Editing a Minibinder Against a Corynebacterium SRPBCC Protein

The target is an SRPBCC domain-containing protein from Corynebacterium.

Target sequence: MGKLVGMTREKRGQISANVLSIPTIFDHPRDHVWKFVTTSETLVTFYGSFSGDPASGEVTLIMVEAPDNPGTAVINRCVAPELLDVTLSDGEGNPWSLILKLEALDDDHTRVEFIQDIAGFETMAADVGAGWEFYIDRWVAAMAGEDVEKIAWEDYAPLAQQYEPEVNGSPS

Starting binder: SKEELREILEILKRKRKGYMQMSLVYAEEYYELKRKLKTASGEERERIEERMEELKEIINELRKYIAGVMHWMMKIYKLLR

The predicted pose of the binder on its target:
Amino acid sequence: MGKLVGMTREKRGQISANVLSIPTIFDHPRDHVWKFVTTSETLVTFYGSFSGDPASGEVTLIMVEAPDNPGTAVINRCVAPELLDVTLSDGEGNPWSLILKLEALDDDHTRVEFIQDIAGFETMAADVGAGWEFYIDRWVAAMAGEDVEKIAWEDYAPLAQQYEPEVNGSPS
Amino acid sequence: SKEELREILEILKRKRKGYMQMSLVYAEEYYELKRKLKTASGEERERIEERMEELKEIINELRKYIAGVMHWMMKIYKLLR
């Protein structure tokens, strides 16, 4: 907390019309960004691992923050290397539907749009936005070969204050 | 020992869940007041604004506690690997 005195991290995403959208530019080709998030061995470096056959439409997902509480990822739609539409569930069956869209900006840069419908989850939406920016920045760091463990939740939790005005309010 | 670490982890999990449940309750009141604020005026508006600021502070304190608990949970998971 002392490290943030007089300095505030600014959010990248926005909430508008009950949709959370977080854009991020990766300094990597689109197929590399895609493979990194869809391969268990690389995904585990920043988010979690999965097991099972993705072709079946469902895999077991084990989050790095809760390795003894496995959940699921239901693959609703996958159009490699540009669209992943999944429903994530924790071990208690609480679903989180989200979409990743990947756009190649050029041979070495990819725009990733994280999209989540937050209708019905308004009381949590601001913290959900902060949480996904945390994991997305860990994704960026992992791909850059940087130490993901240096990205601290404490620096991201306050982003909820920046998302709050957009919940049940005017578009930003 | 690993046994002691697992016991501490279970305590931290319960604390995190409790703080999250408290935060949800305060957030529900906060967003209900936010909706009422859209049509409030005069003294009622001022009372709502004052309560919303109080709730915001409470929720932000809970966020700090949750972040601290998550920090230690992640360290313990790493030690248990």

Every structure here comes from a prediction model, and changes in binding reflect how that model rates each variant's interface, so nothing is measured.

The first round puts lysine in place of Tyr30 and glutamate in place of Lys75 in the binder, and the variant is predicted to bind far more weakly. Tyr30, on the first helix, lies against target Glu164 and hydrogen bonds to it. Lysine substitutes a salt bridge, but neighboring Tyr31 loses its packing against the target's Glu164 and Val167. Position 75, on the second helix, stays off the target. The new charge pair may be poor compensation for lost aromatic packing, though the edits cannot be separated. The starting design remains the incumbent, the best so far.

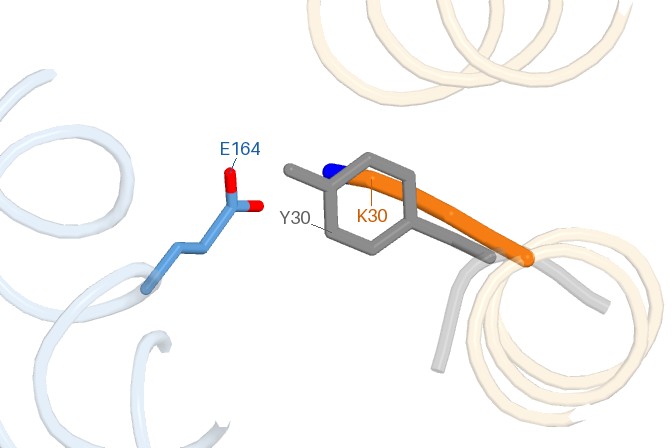
Lysine in place of Tyr30 near target Glu164, with the old side chain gray, the new one orange and target residues blue. These views use one predicted model apiece and draw its polar contacts as dashes; only those that persist from model to model count as bonds in the text.

Next come valine in place of Lys34 and alanine in place of Leu37, both on the first helix. Predicted affinity is higher. Lys34 forms a salt bridge with target Glu164 and hydrogen bonds to that loop's backbone, whereas valine only grazes the target's Pro165 and Val167. Ala37 meets Val167, which leucine does not reliably reach. Binder Tyr30 shifts from Glu164 to Pro165, and Tyr31 gains a hydrogen bond to the backbone of target Glu122. Smaller nonpolar side chains may let the loop settle against the helix. Both edits enter the incumbent.

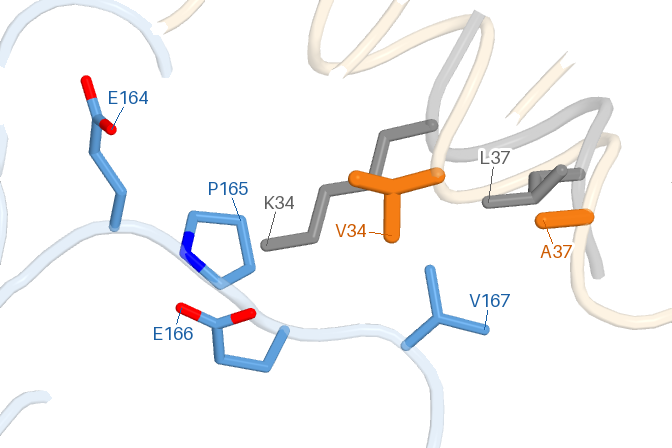
Valine in place of Lys34 and alanine in place of Leu37, with target residues Glu164 to Val167.

Alanine in place of Arg63, on the binder's second helix, is computed to be strongly unfavorable. The arginine forms salt bridges with the target's Asp127 and Glu164 while resting against Ala157 and Ala160. A methyl group offers neither that charge nor that reach, and the model can no longer place the binder reliably. This single edit suggests that Arg63 is an anchor, and it stays.

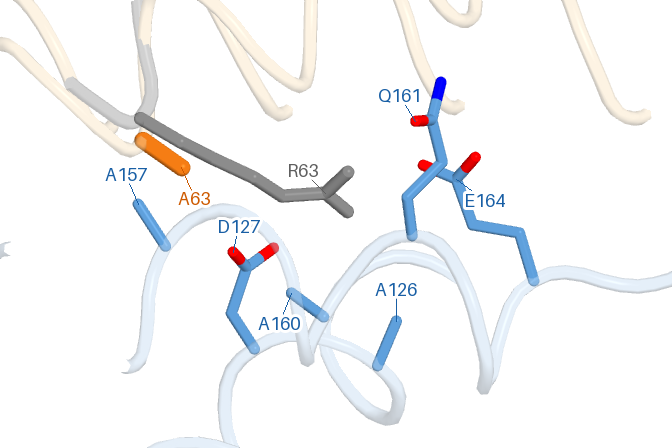
Alanine in place of Arg63, overlaid on the incumbent's pose, with target residues including Asp127 and Glu164.

With proline in place of Gly68 and arginine in place of Tyr77, the binder is predicted to bind much more weakly. Tyr77, near the end of the second helix, lies along the target loop from Glu65 to Asp68 and hydrogen bonds to Asp68. Arginine reaches only Glu65. Proline loses the glycine's faint contact with target Glu154 and, lacking a backbone NH, may distort the helix. Either edit could be responsible, and neither is kept.

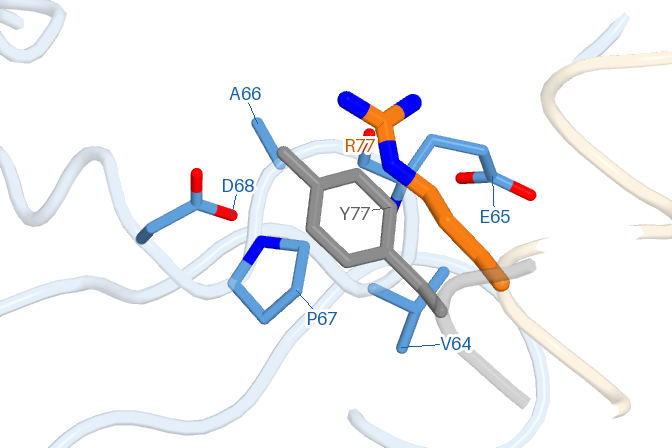
Arginine in place of Tyr77 beside target residues Val64 to Asp68.

The calculation also strongly disfavors tryptophan in place of Arg63 combined with lysine in place of Tyr77. The variant's placement is too uncertain for new contacts to be read. Tryptophan cannot reproduce the arginine's salt bridges, and lysine has no ring to lay along the target's Glu65 loop, so both sites plausibly suffer. The incumbent stands.

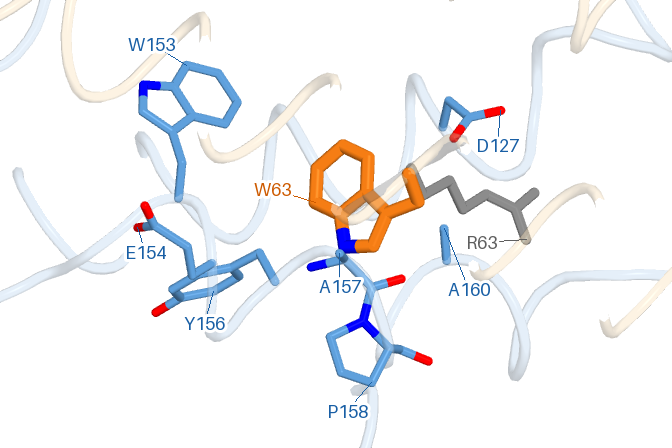
Tryptophan in place of Arg63, overlaid on the incumbent's pose, with target residues including Asp127, Trp153 and Ala157.

The following round pairs arginine in place of Tyr30 with tryptophan in place of Arg63. Predicted affinity is far lower, again without a trustworthy model of the complex. The binder gives up Tyr30's packing and backbone hydrogen bond at target Pro165, along with Arg63's salt bridges. An arginine on the first helix apparently cannot make up for these losses, and the pair is dropped.

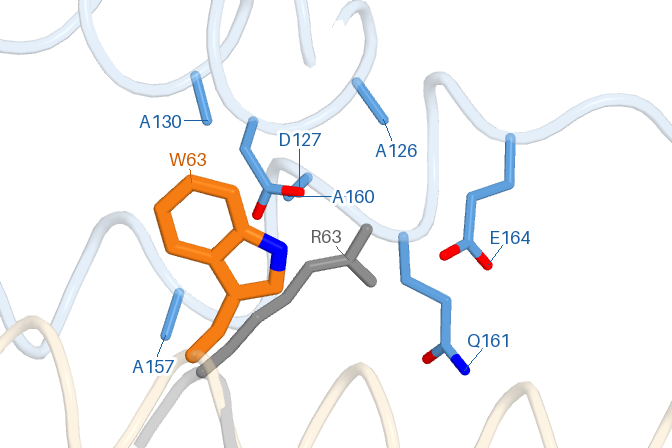
Tryptophan in place of Arg63, overlaid on the incumbent's pose, with target residues including Asp127, Ala160 and Glu164.

Phenylalanine in place of Tyr77 is expected to reduce affinity. The ring still covers the target loop from Glu65 to Asp68, but without a hydroxyl it cannot hydrogen bond to Asp68. A few contacts along the second helix also shift. Since only the hydroxyl is removed, its hydrogen bond probably adds to what the ring provides. Tyrosine is retained.

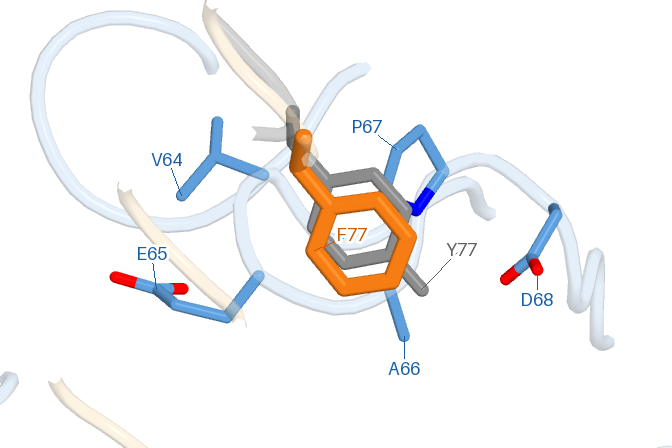
Phenylalanine in place of Tyr77 beside target residues Val64 to Asp68.

Isoleucine in place of Lys64 leaves predicted affinity about the same. Both side chains only brush target Ala157 from the second helix. Making a position hydrophobic seems to achieve little when it brings no new packing, and the incumbent is unchanged.

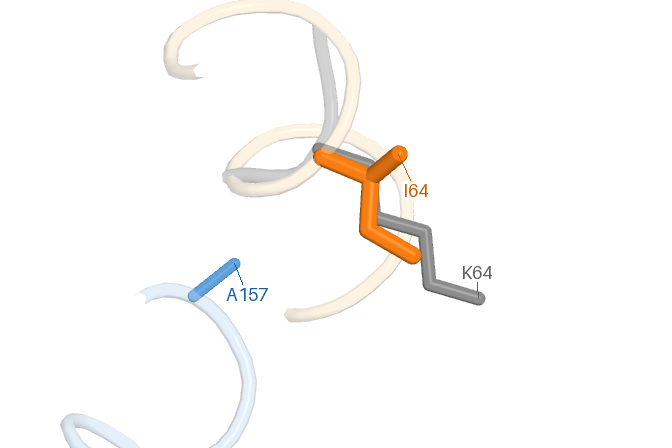
Isoleucine in place of Lys64 near target Ala157.

Lysine in place of Tyr77, now on its own, is computed to be highly unfavorable. It hydrogen bonds to the backbone of target Glu65, but the packing along that loop and the bond to Asp68 disappear. Binder Ala67 also loses contact with target Trp153. The penalty exceeds that of phenylalanine, suggesting that this loop, although acidic, is better served by a broad ring than by a positive charge. The edit is discarded.

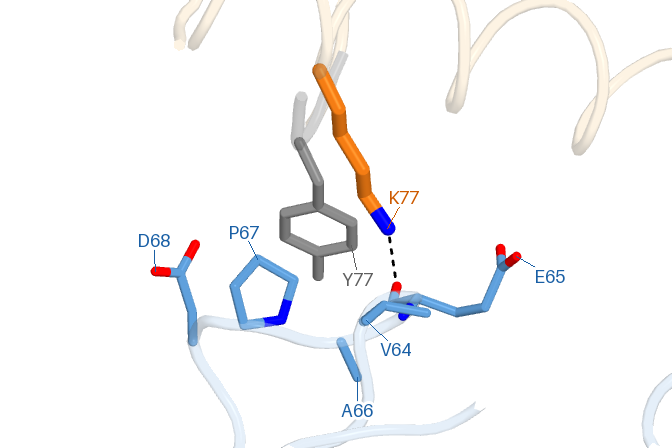
Lysine in place of Tyr77 beside target residues Val64 to Asp68.

A variant with histidine in place of Lys56 and valine in place of Tyr77 is predicted to bind more weakly. On the second helix, histidine turns the lysine's glancing contacts into packing against target Gln161 and a hydrogen bond to Glu164. Valine, however, reaches only Pro67 of the loop that tyrosine spans. That lost coverage is the likelier cause, although histidine's own effect is unknown. Neither edit carries forward.

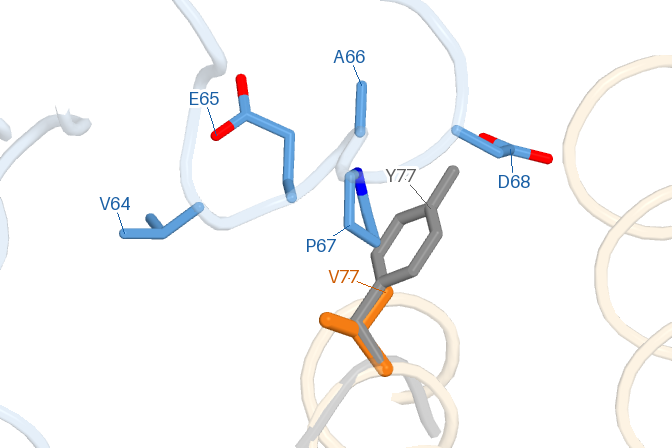
Valine in place of Tyr77 beside target residues Val64 to Asp68.

Isoleucine in place of Glu28, on the first helix, is expected to reduce affinity sharply, and the binder's position on the target becomes uncertain. The glutamate makes only marginal contact with target Thr123, so the contacts do not explain a loss this large. Glu28 stays.

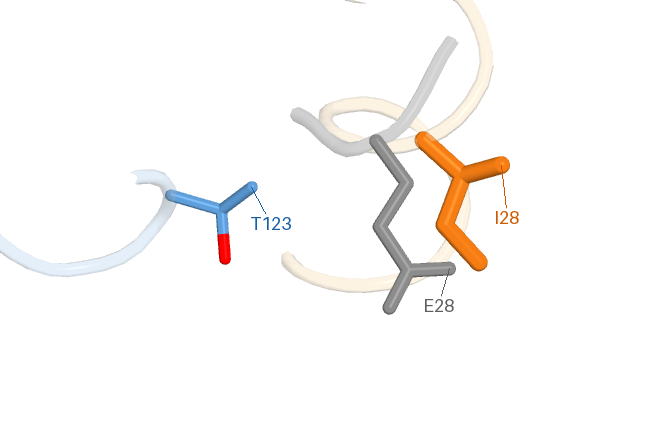
Isoleucine in place of Glu28, overlaid on the incumbent's pose, near target Thr123.

The calculation is essentially indifferent to lysine in place of Arg16. This first-helix arginine skims target Glu65, and lysine keeps the charge while making no consistent contact. The position appears peripheral, and the incumbent keeps its arginine.

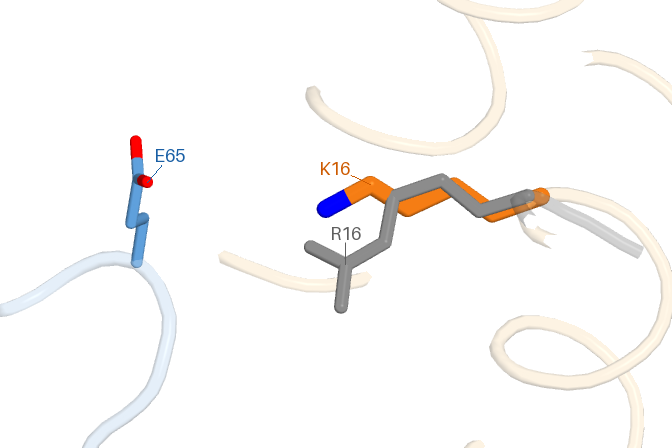
Lysine in place of Arg16 near target Glu65.

For histidine in place of Arg63 together with phenylalanine in place of Met70, predicted affinity is much lower, and no dependable arrangement of the complex emerges. Histidine is shorter than arginine and mostly neutral, a poor substitute between the target's Asp127 and Glu164. Met70, further along the second helix, touches the target's Glu65 and Trp153. Losing Arg63 could suffice for the result, so little is learned about phenylalanine. Both edits are dropped.

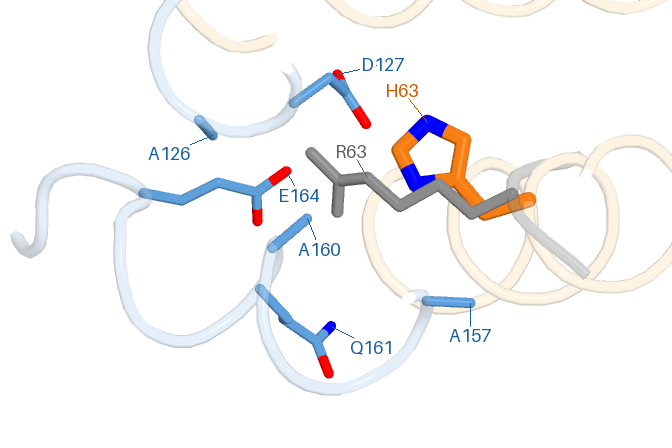
Histidine in place of Arg63, overlaid on the incumbent's pose, with target residues including Asp127 and Glu164.

With leucine in place of Asn60, the binder is predicted to bind more tightly. In the incumbent, this second-helix asparagine only skirts the target's Ala157, Pro158 and Gln161. Leucine sits against Ala157 and Pro158, a nonpolar patch that plausibly suits a hydrocarbon better than an amide. Nearby, the backbone of binder Lys56 gains a hydrogen bond to target Gln161, and Val34 closes on target Val167. This variant becomes the incumbent.

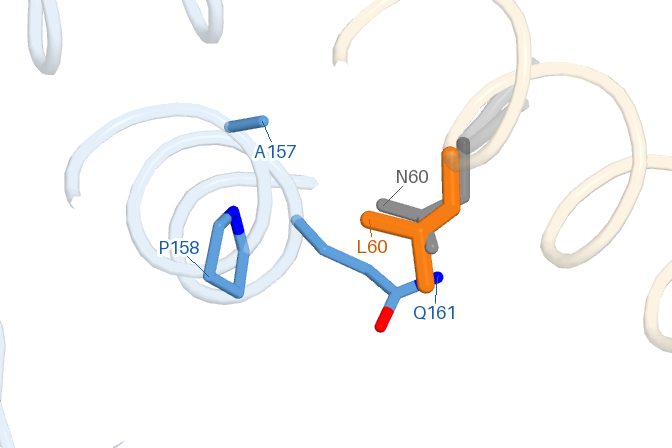
Leucine in place of Asn60 with target Ala157, Pro158 and Gln161.

Isoleucine in place of Ala27, together with methionine in place of Lys64, is expected to enhance affinity. On the first helix, isoleucine rests against target Thr123, which alanine hardly reaches, and binder Glu28 joins that contact. On the second, methionine lies across the target's Glu154 and Pro158, where lysine only brushes Ala157. Binder Leu60 and Arg63 lose their packing with Ala157, and Tyr30 its packing with target Pro165. Filling two loose spots seems to outweigh these losses, though neither edit can be credited alone. Both join the incumbent.

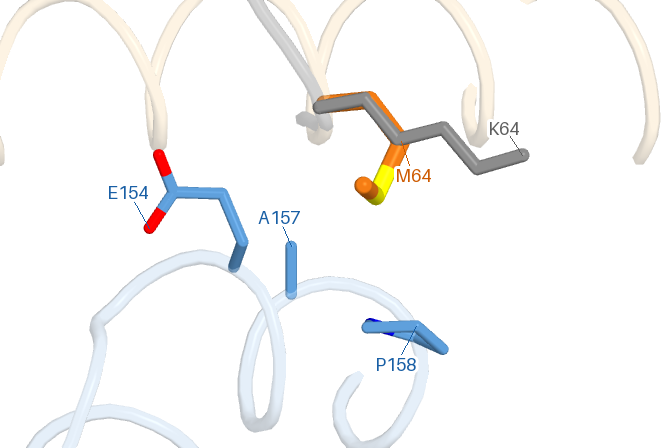
Methionine in place of Lys64 with target Glu154, Ala157 and Pro158.

Leucine in place of Met64 makes no appreciable difference to predicted affinity. It trades methionine's contacts with the target's Glu154 and Pro158 for one with Ala157, while binder Tyr30 and Arg63 recover their lost packing. Given the earlier neutral result for isoleucine, position 64 appears tolerant. Methionine remains.

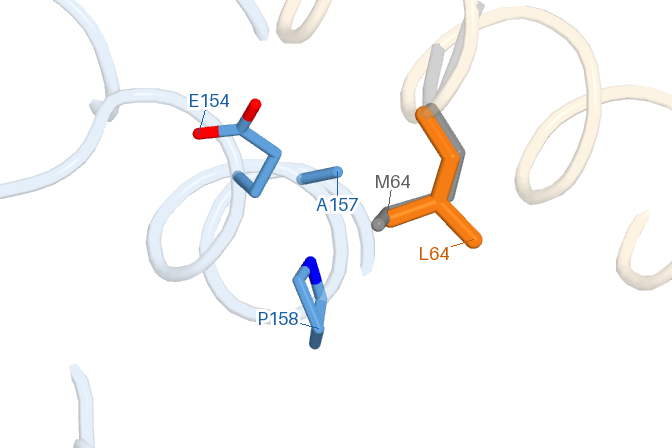
Leucine in place of Met64 with target Glu154, Ala157 and Pro158.

Tryptophan in place of Met52 with valine in place of Met70, both on the second helix, is disfavored by the calculation. Tryptophan extends the methionine's contact with target Val167 to Glu166, but binder Val34 loses its own contact with Val167. At position 70, valine keeps target Trp153 and no longer reaches Glu65. Crowding at the first site or shortening at the second could explain the result, and the incumbent holds.

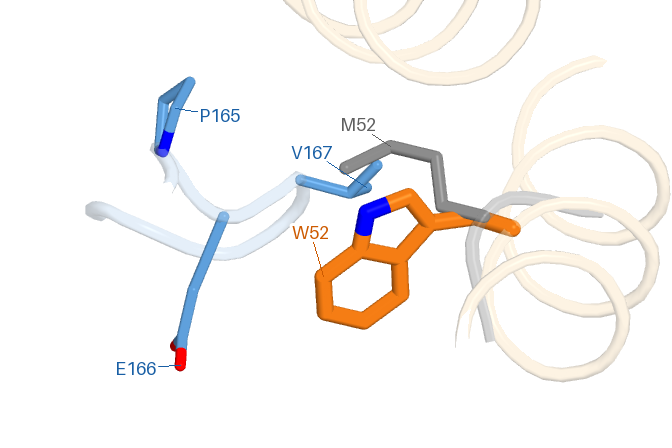
Tryptophan in place of Met52 with target Pro165, Glu166 and Val167.

The best design overall therefore carries Ile27, Val34, Ala37, Leu60 and Met64. It is predicted to bind far more tightly than the starting design, with a confidently modelled interface.

Final binder: SKEELREILEILKRKRKGYMQMSLVYIEEYYELVRKAKTASGEERERIEERMEELKEIILELRMYIAGVMHWMMKIYKLLR

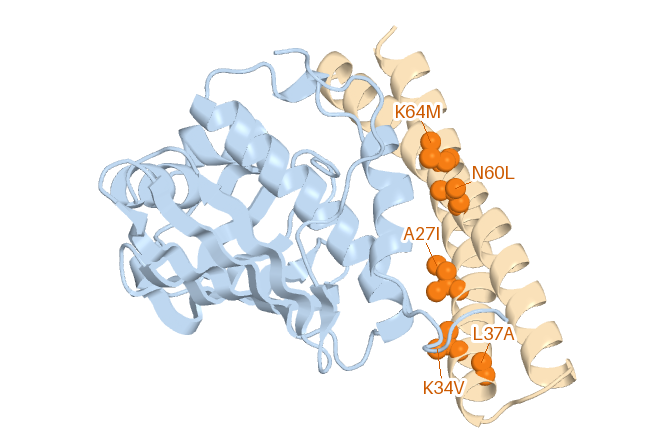
The final complex, with the target pale blue, the binder pale orange and the side chains that differ from the start as orange spheres.

Against this target, the predictions favor two anchors on the binder's second helix. Position 63 wants arginine, long and charged enough to bridge the target's Asp127 and Glu164. Position 77 wants tyrosine, with its ring along the target's Glu65 to Asp68 loop and its hydroxyl bonded to Asp68. Every variant that replaces either is computed to be unfavorable.

Around these anchors, the predictions favor nonpolar side chains sized to the local surface. The clearest case is leucine at binder position 60, against target Pro158. Valine at 34 and alanine at 37 are favored as a pair beside the target's Pro165 and Val167, as are isoleucine at 27, against target Thr123, and methionine at 64, where leucine does about as well. Glu28 is worth keeping, and so, on the weaker evidence of paired edits, are Tyr30 and the methionines at 52 and 70.

The predictions argue against trading the binder's interface tyrosines for lysine or arginine merely because the target surface is acidic. Nor do they reward hydrophobic edits indiscriminately: those in the favored variants sit against nonpolar target atoms and leave both anchors intact.